Mutational analysis of a nanobody designed against TnpV

The target was the TnpV protein from Bacillota, possibly a single domain of it.

Target sequence: MELNFIKCGDYYVPDIKLKETNIRLGKWGRMRKEYLRLAQPITFSEMVLSETLYEHCAEIEETAKKRLEIIIPQLAKAYGVTEQLKAENQIEWVRQMNACVAQAEETIKGELIYC

Starting nanobody (VHH), numbered sequentially along the chain: EVQLVESGGGLVQPGGSLRLSCAASGRTYDINAMAWYRQAPGKGRELVAGILVYGLTNYADSVKGRFTISRDNAKNTLYLQMNSLRPEDTAVYYCAASTNDDSSYLDFREEEFDYWGQGTLVTVSS

This is the structural model for those sequences.
Amino acid sequence: MELNFIKCGDYYVPDIKLKETNIRLGKWGRMRKEYLRLAQPITFSEMVLSETLYEHCAEIEETAKKRLEIIIPQLAKAYGVTEQLKAENQIEWVRQMNACVAQAEETIKGELIYC
Amino acid sequence: EVQLVESGGGLVQPGGSLRLSCAASGRTYDINAMAWYRQAPGKGRELVAGILVYGLTNYADSVKGRFTISRDNAKNTLYLQMNSLRPEDTAVYYCAASTNDDSSYLDFREEEFDYWGQGTLVTVSS
């Protein structure tokens, strides 16, 4: 599966058309949309005018979710966050698992959101 | 809003298997966690298994090794495969979903789930 990366720009567009798109996106798609709006306004404007903004952000949303499903178990394995830990101390397991999730999410931001 | 519809309950003999399904519709892109809960007659509702949108799972000790939770994101459907069923598994099984964006620290507490199905009855009896 290939990801298309969009380069940065400097321009802004009106917010009116974007409210309907927010209703249908999850947090990653909304985060990508806001980044494009603020940091890449020419690209953002082109996508709004060509009516491809939602499709792009939805694709980013799905890709982020799929990559997190892969990355998080890999981090848990690497840090020893195991079923034995969960059985012995579920609160600590949740804390360590949330740390793995946080680290994986920072990776996704760099790879898919803020680029 | 999210709507949840369970199916797959029924009568089964001890040692048997059932597969529960929960179809989600509406605002499914915002679902961050889903779970199966069950309530036996005269008892409180308890977590059976939960799954995060990222695939992390948690099981009640009483069902570990026998039950498997899974989610098909393309179909927006949650599953519970129940094997080696016992009479004590008899209960109404509920599907639940959470859209809380601030759920990276989930222990699958019942109050975290905003959307619930109507339940499907599973009876394990000879």
């Amino acid at each position: 599966m290939e990801l298309n990366f969009i380069k940065c720009g400097d321009y802004y567009v009106p917010d009116i058309k974007l409210k309907e798109t927010n209703i249908r996106l999850g947090k990653w798609g909304r985060m990508r949309k806001e980044y494009l709006r603020l940091a890449q306004p020419i690209t953002f404007s082109e996508m709004v005018l060509s009516e491809t903004l939602y499709e792009h952000c939805a694709e980013i949303e799905e890709t982020a979710k799929k990559r997190l499903e892969i990355i998080i178990p890999q981090l848990a394995k690497a840090y020893g966050v195991t079923e034995q830990l969960k059985a012995e101390n579920q609160i600590e397991w949740v804390r360590q698992m949330n740390a793995c999730v946080a680290q994986a999410e920072e990776t996704i931001k760099g790879e898919l959101i803020y680029c | 809003e999210v709507q949840l519809v369970e199916s797959g309950g029924g009568l089964v003999q001890p040692g048997g298997s059932l597969r529960l399904s929960c179809a989600a519709s509406g605002r499914t892109y915002d679902i961050n966690a889903m779970a199966w809960y069950r309530q036996a007659p005269g008892k409180g509702r308890e977590l059976v298994a939960g799954i995060l949108v990222y695939g992390l799972t948690n099981y009640a000790d009483s069902v570990k090794g026998r039950f498997t939770i899974s989610r098909d994101n393309a179909k927006n459907t949650l599953y519970l495969q129940m094997n080696s069923l016992r009479p004590e598994d008899t209960a109404v099984y509920y599907c639940a979903a959470s859209t809380n964006d601030d759920s990276s620290y989930l222990d699958f507490r019942e109050e975290e789930f905003d959307y619930w199905g109507q339940g499907t009855l599973v009876t394990v009896s000879s």

All structures and effects described here are model-based predictions, untested by experiment.

(1) S104E, in CDR3, moved predicted binding essentially nowhere relative to the starting design, which served as the first reference. Binder S104 had formed a backbone hydrogen bond with target N98. The variant could not be placed reliably on the target, so the contacts of the glutamate remained unknown. Serine was retained.

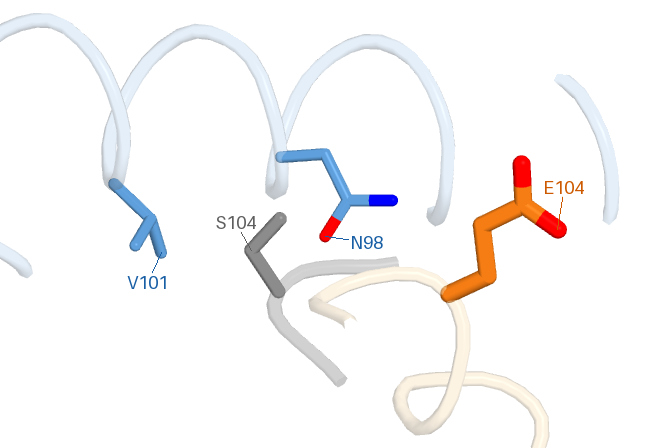
S104E is overlaid on the earlier design's pose, with the old side chain in gray, the new one in orange and target N98 and V101 in blue. These views use one predicted model apiece and draw its polar contacts as dashes; the text goes by what most predictions agree on, which may be fewer bonds.

(2) According to the prediction, the Y105R variant bound the target far better than the reference. The CDR3 tyrosine had only grazed target N98, whereas arginine packed against this helical residue. Elsewhere, binder S104 gained a hydrogen bond to target K27, and binder Y29 packed against target I23 and hydrogen-bonded to its backbone. The long, flexible arginine may have fitted the helix better than the rigid ring and let neighboring loops settle. This variant became the reference.

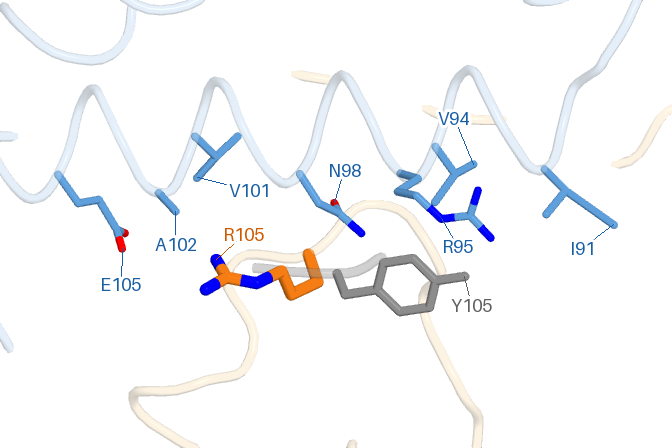
Y105R is shown with target residues including V94, N98, V101, A102 and E105.

(3) When L52I was introduced in CDR2, the computed verdict for binding was improvement. Neither leucine nor isoleucine made a persistent contact with the target, so the contacts did not explain the gain. An indirect effect of the β-branched side chain on loop shape was one possibility. L52I was carried forward.

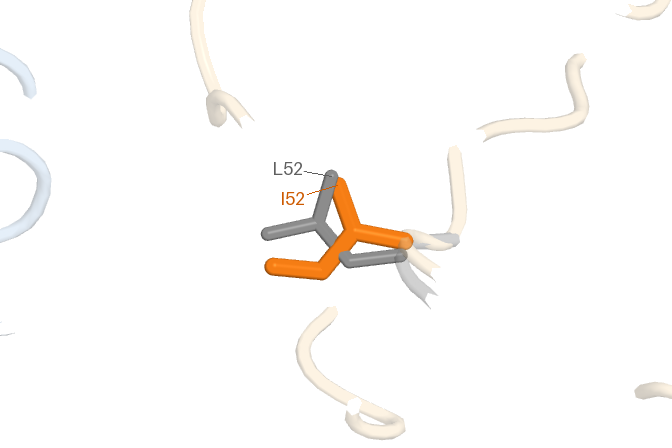
L52I is shown with no target residue near enough to be drawn.

(4) The Y29F variant, altered in CDR1, kept roughly the predicted affinity of the reference. Tyrosine had rested against target I23 and R24 and hydrogen-bonded to the I23 backbone. Phenylalanine, which lacks the hydroxyl, lost that bond but extended its packing to L25 in the same target loop. The bond was apparently either of little value or offset by the added packing. The mutation was not adopted.

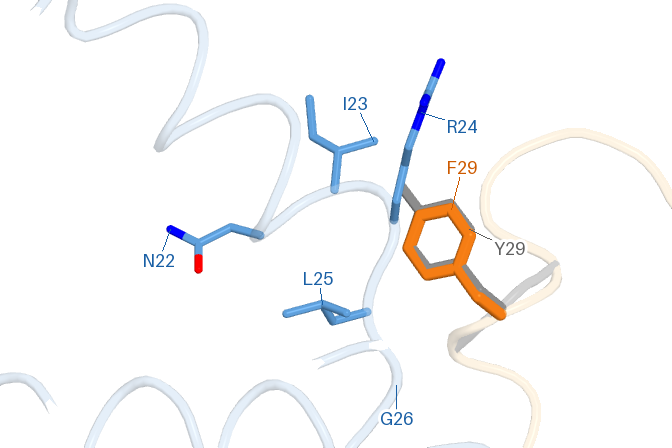
Y29F is shown beside target residues N22 through G26.

(5) R27V, also in CDR1, pushed modelled binding neither up nor down to any clear degree. Binder R27 had only brushed target I23, and valine made no lasting contact. This suggested a peripheral position where neither length nor charge mattered much. The reference was unchanged.

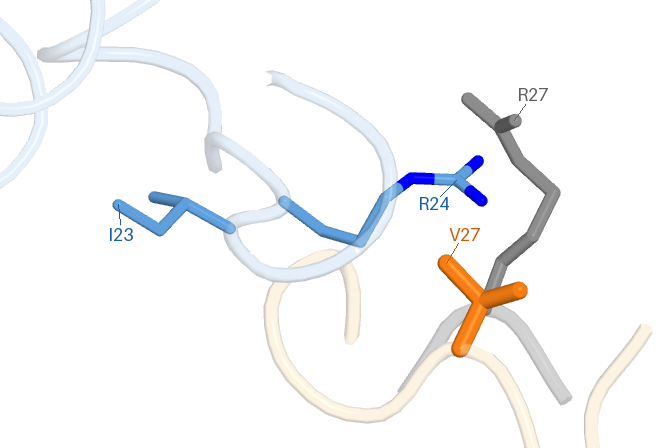
Binder mutation R27V is shown with target I23 and R24.

(6) According to the prediction, the Y29I variant bound about as well as the reference. Isoleucine packed against target L25, giving up the tyrosine's packing with target I23 and R24 and its hydrogen bond to the I23 backbone. Together with Y29F, this implied that the target loop accepted different hydrophobic side chains without requiring a ring. Y29 was retained.

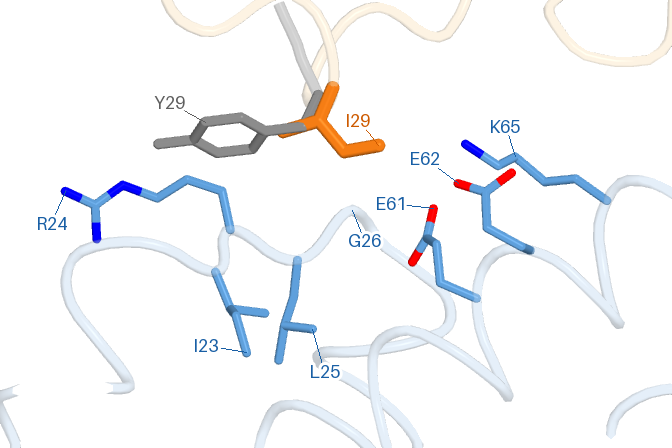
Y29I is shown with target I23 through G26, E61, E62 and K65.

(7) When Y29Q+L56A+D107V was introduced, the predicted verdict for binding was severe impairment. In CDR1, Q29 preserved the hydrogen bond to the target I23 backbone, while its packing moved to target L25 and G26. In CDR2, L56 had lain against target I72, but the small alanine scarcely reached target M97. In CDR3, D107V exchanged a hydrogen bond to target N98 for packing against target V94. Binder D101 also lost its backbone hydrogen bond and packing with target K27 and its salt bridge with target R30. Reduced hydrophobic bulk at position 56 plausibly contributed, but the mutations were not tested separately. None was kept.

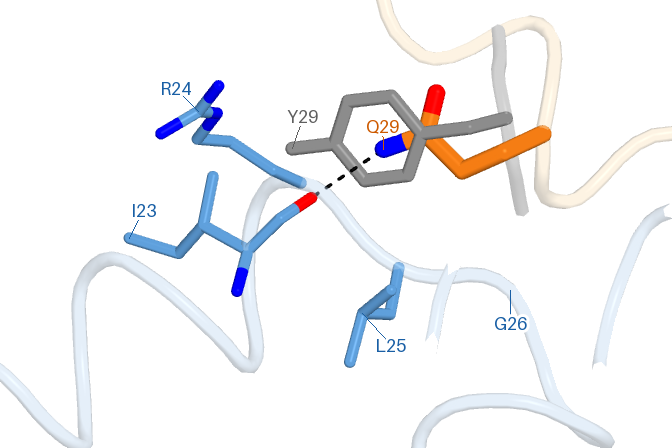
Y29Q is shown with target I23, R24, L25 and G26.

(8) The N58S variant, altered in CDR2, was predicted to keep about the affinity of the reference. Asparagine had hydrogen-bonded to target K86, whereas serine lay against target Q90. Binder T57 gained a hydrogen bond to target K86 and binder L106 gained packing with target V94, while binder D107 lost its bond to target N98. These changes appeared to cancel, and N58S was not adopted.

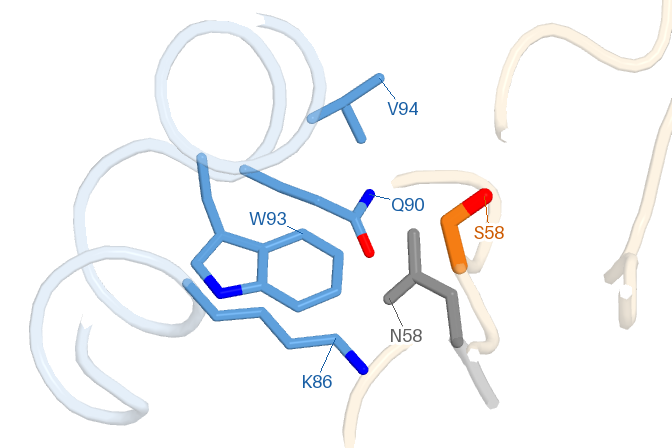
N58S is shown with target K86, Q90, W93 and V94.

(9) V53K, in CDR2, pushed predicted binding sharply downward. Valine had made only glancing contact with target K65 and E69, while lysine brought a positive charge close to target K27. Binder Y29 lost its hydrogen bond and packing with target I23, and binder D101 no longer packed against target K27. Repulsion between the lysines probably disturbed this region, illustrating how a residue with little contact can still be constrained by nearby charge. Valine was retained.

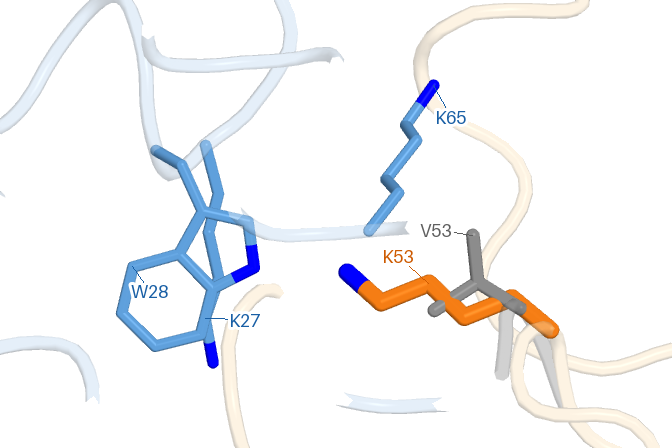
V53K is shown with target K27, W28 and K65.

(10) According to the prediction, the D101A variant bound much as the reference did. Alanine at this CDR3 position preserved the backbone hydrogen bond to target K27 but lost the aspartate's packing there and its salt bridge with target R30. Binder V53 meanwhile gained packing with target K65. The salt bridge may have offered little net benefit, as is common when charged groups must shed water to pair. The reference stayed as it was.

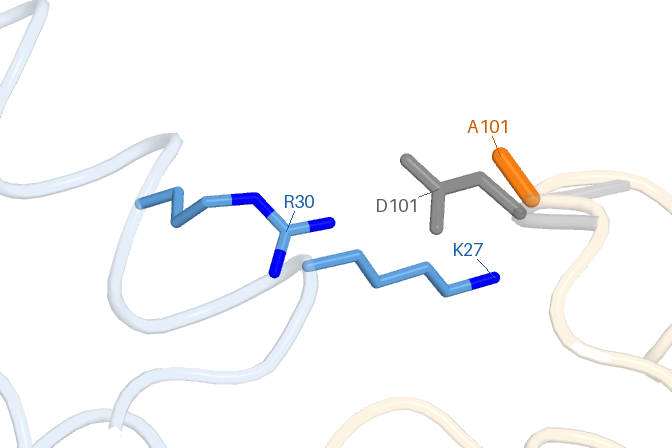
D101A is shown with target K27 and R30.

(11) With N32Q+L56Y+N58Y, the computed verdict for binding was improvement. Position 32, in CDR1, only skimmed target K27 both before and after mutation. Y56 kept the leucine's contact with target I72 and added W93 and M97, while Y58 traded a hydrogen bond to target K86 for packing against Q90 and V94. Binder T57 and S104 gained hydrogen bonds to target K86 and E105, respectively, and binder L106 reached target V94. Binder Y29 lost its contacts with target I23, and binder Y54 its hydrogen bond to target W28. The two rings probably covered the largely hydrophobic helical surface more fully, although no single mutation could be credited. All three entered the reference.

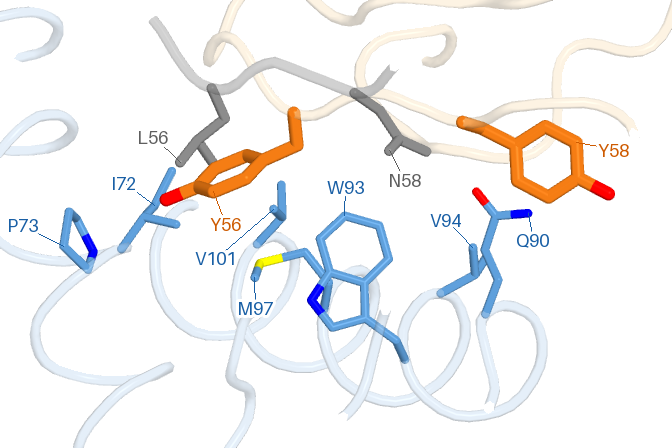
L56Y and N58Y are shown with target residues including I72, Q90, W93, V94 and M97.

(12) The Y56R variant showed a large loss of predicted affinity. Arginine still lay against target W93 and M97, and added packing with V101 and a hydrogen bond to N98, but it left I72. Binder Y54 lost its hydrogen bond and packing with target E105, and binder Y58 lost contact with target V94. A charged group seemed poorly suited to this nonpolar patch and may have displaced its neighbors in reaching a polar partner. Y56 was retained.

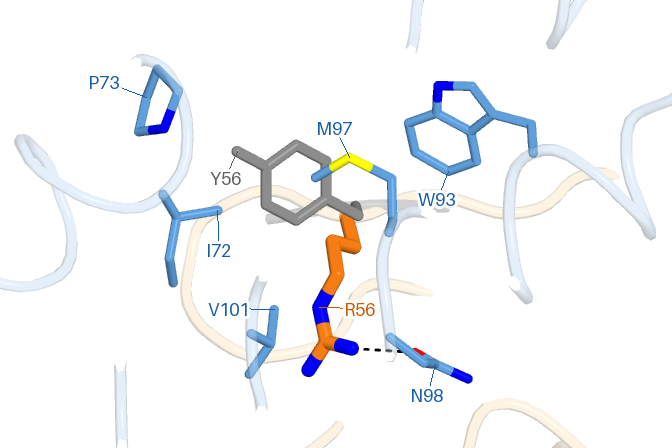
Y56R is shown with target I72, P73, W93, M97, N98 and V101.

(13) L106T, in CDR3, pushed modelled binding downward. Leucine had packed against target W93, V94 and M97, whereas threonine preserved only the backbone hydrogen bond to target N98. A new hydrogen bond between binder Q32 and target K27 evidently did not compensate. The shorter, more polar side chain probably left the hydrophobic patch underfilled, and the mutation was discarded.

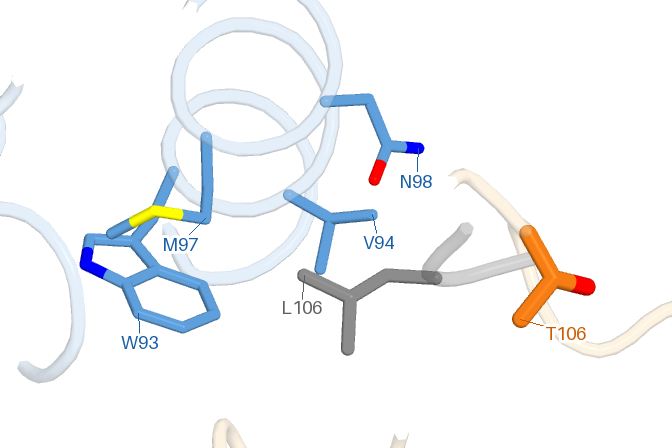
L106T is shown with target W93, V94, M97 and N98.

(14) According to the prediction, the Y56L+Y58L+R105K variant bound worse than the reference. L56 kept contact with target M97 but not I72 or W93, while L58 preserved the packing with target Q90 and V94. In the reference, binder R105 lay along target N98, V101 and A102 and formed a salt bridge with E105, despite the nearby positive charge of target K27. Lysine made only marginal contact with target N98. Binder Y54 regained its hydrogen bond to target W28. Lost contacts at positions 56 and 105 were the likeliest causes of the decline, but their shares could not be separated. The reference was kept.

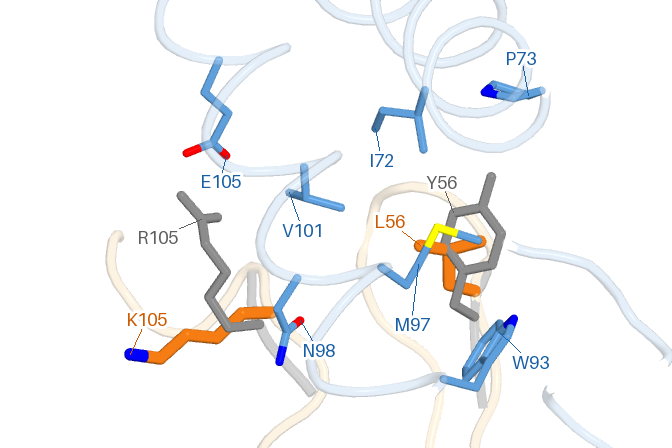
Y56L and R105K are shown with target residues including I72, W93, M97, N98, V101 and E105.

(15) When Y59F was introduced in CDR2, the predicted verdict for binding was no appreciable change. Both residues formed a backbone hydrogen bond with target Q90, so the tyrosine hydroxyl appeared dispensable. The mutation was not adopted.

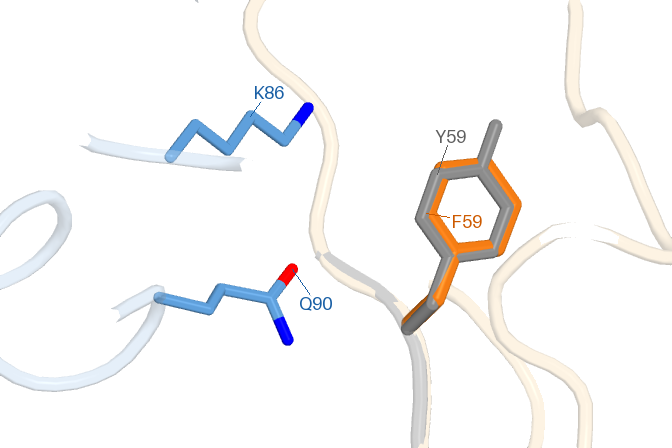
Y59F is shown with target K86 and Q90.

The best design overall carried N32Q+L52I+L56Y+N58Y+Y105R. It was predicted to bind far better than the starting design, and its interface was modelled with confidence.

Final sequence: EVQLVESGGGLVQPGGSLRLSCAASGRTYDIQAMAWYRQAPGKGRELVAGIIVYGYTYYADSVKGRFTISRDNAKNTLYLQMNSLRPEDTAVYYCAASTNDDSSRLDFREEEFDYWGQGTLVTVSS

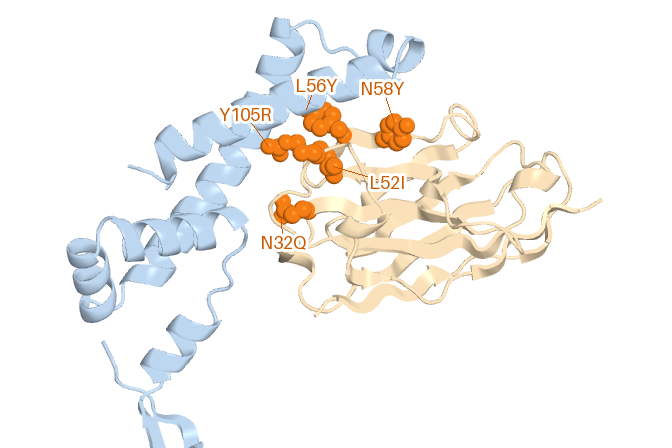
The final complex is shown with the target in pale blue, the binder in pale orange and the side chains that differ from the start as orange spheres.

Taken together, the predictions favored large, uncharged side chains over the target's helical surface at I72, Q90, W93, V94 and M97. Binder Y56 and L106 supplied these, along with Y58, whose individual contribution was not isolated. Arginine was strongly favored over tyrosine at binder position 105, where it ultimately lay along the target helix and paired with E105. Isoleucine was preferred to leucine at binder position 52 without any steady target contact.

Binder Y54 (against target L68, I72, V101 and E105), D30 (paired with target R30), T57 (bonded to target K86) and framework K64 (bonded to the backbone of target K86 and A87) also formed part of the modelled interface, but were never varied. Binder positions 27, 29, 59 and 101 tolerated the single mutations tried, whereas the neutral result at 104 lacked a reliable structure. The predictions disfavored lysine at binder position 53 near target K27, arginine at 56 and a small polar residue at 106, and, on the evidence of combined mutations only, smaller side chains at 56 and lysine at 105.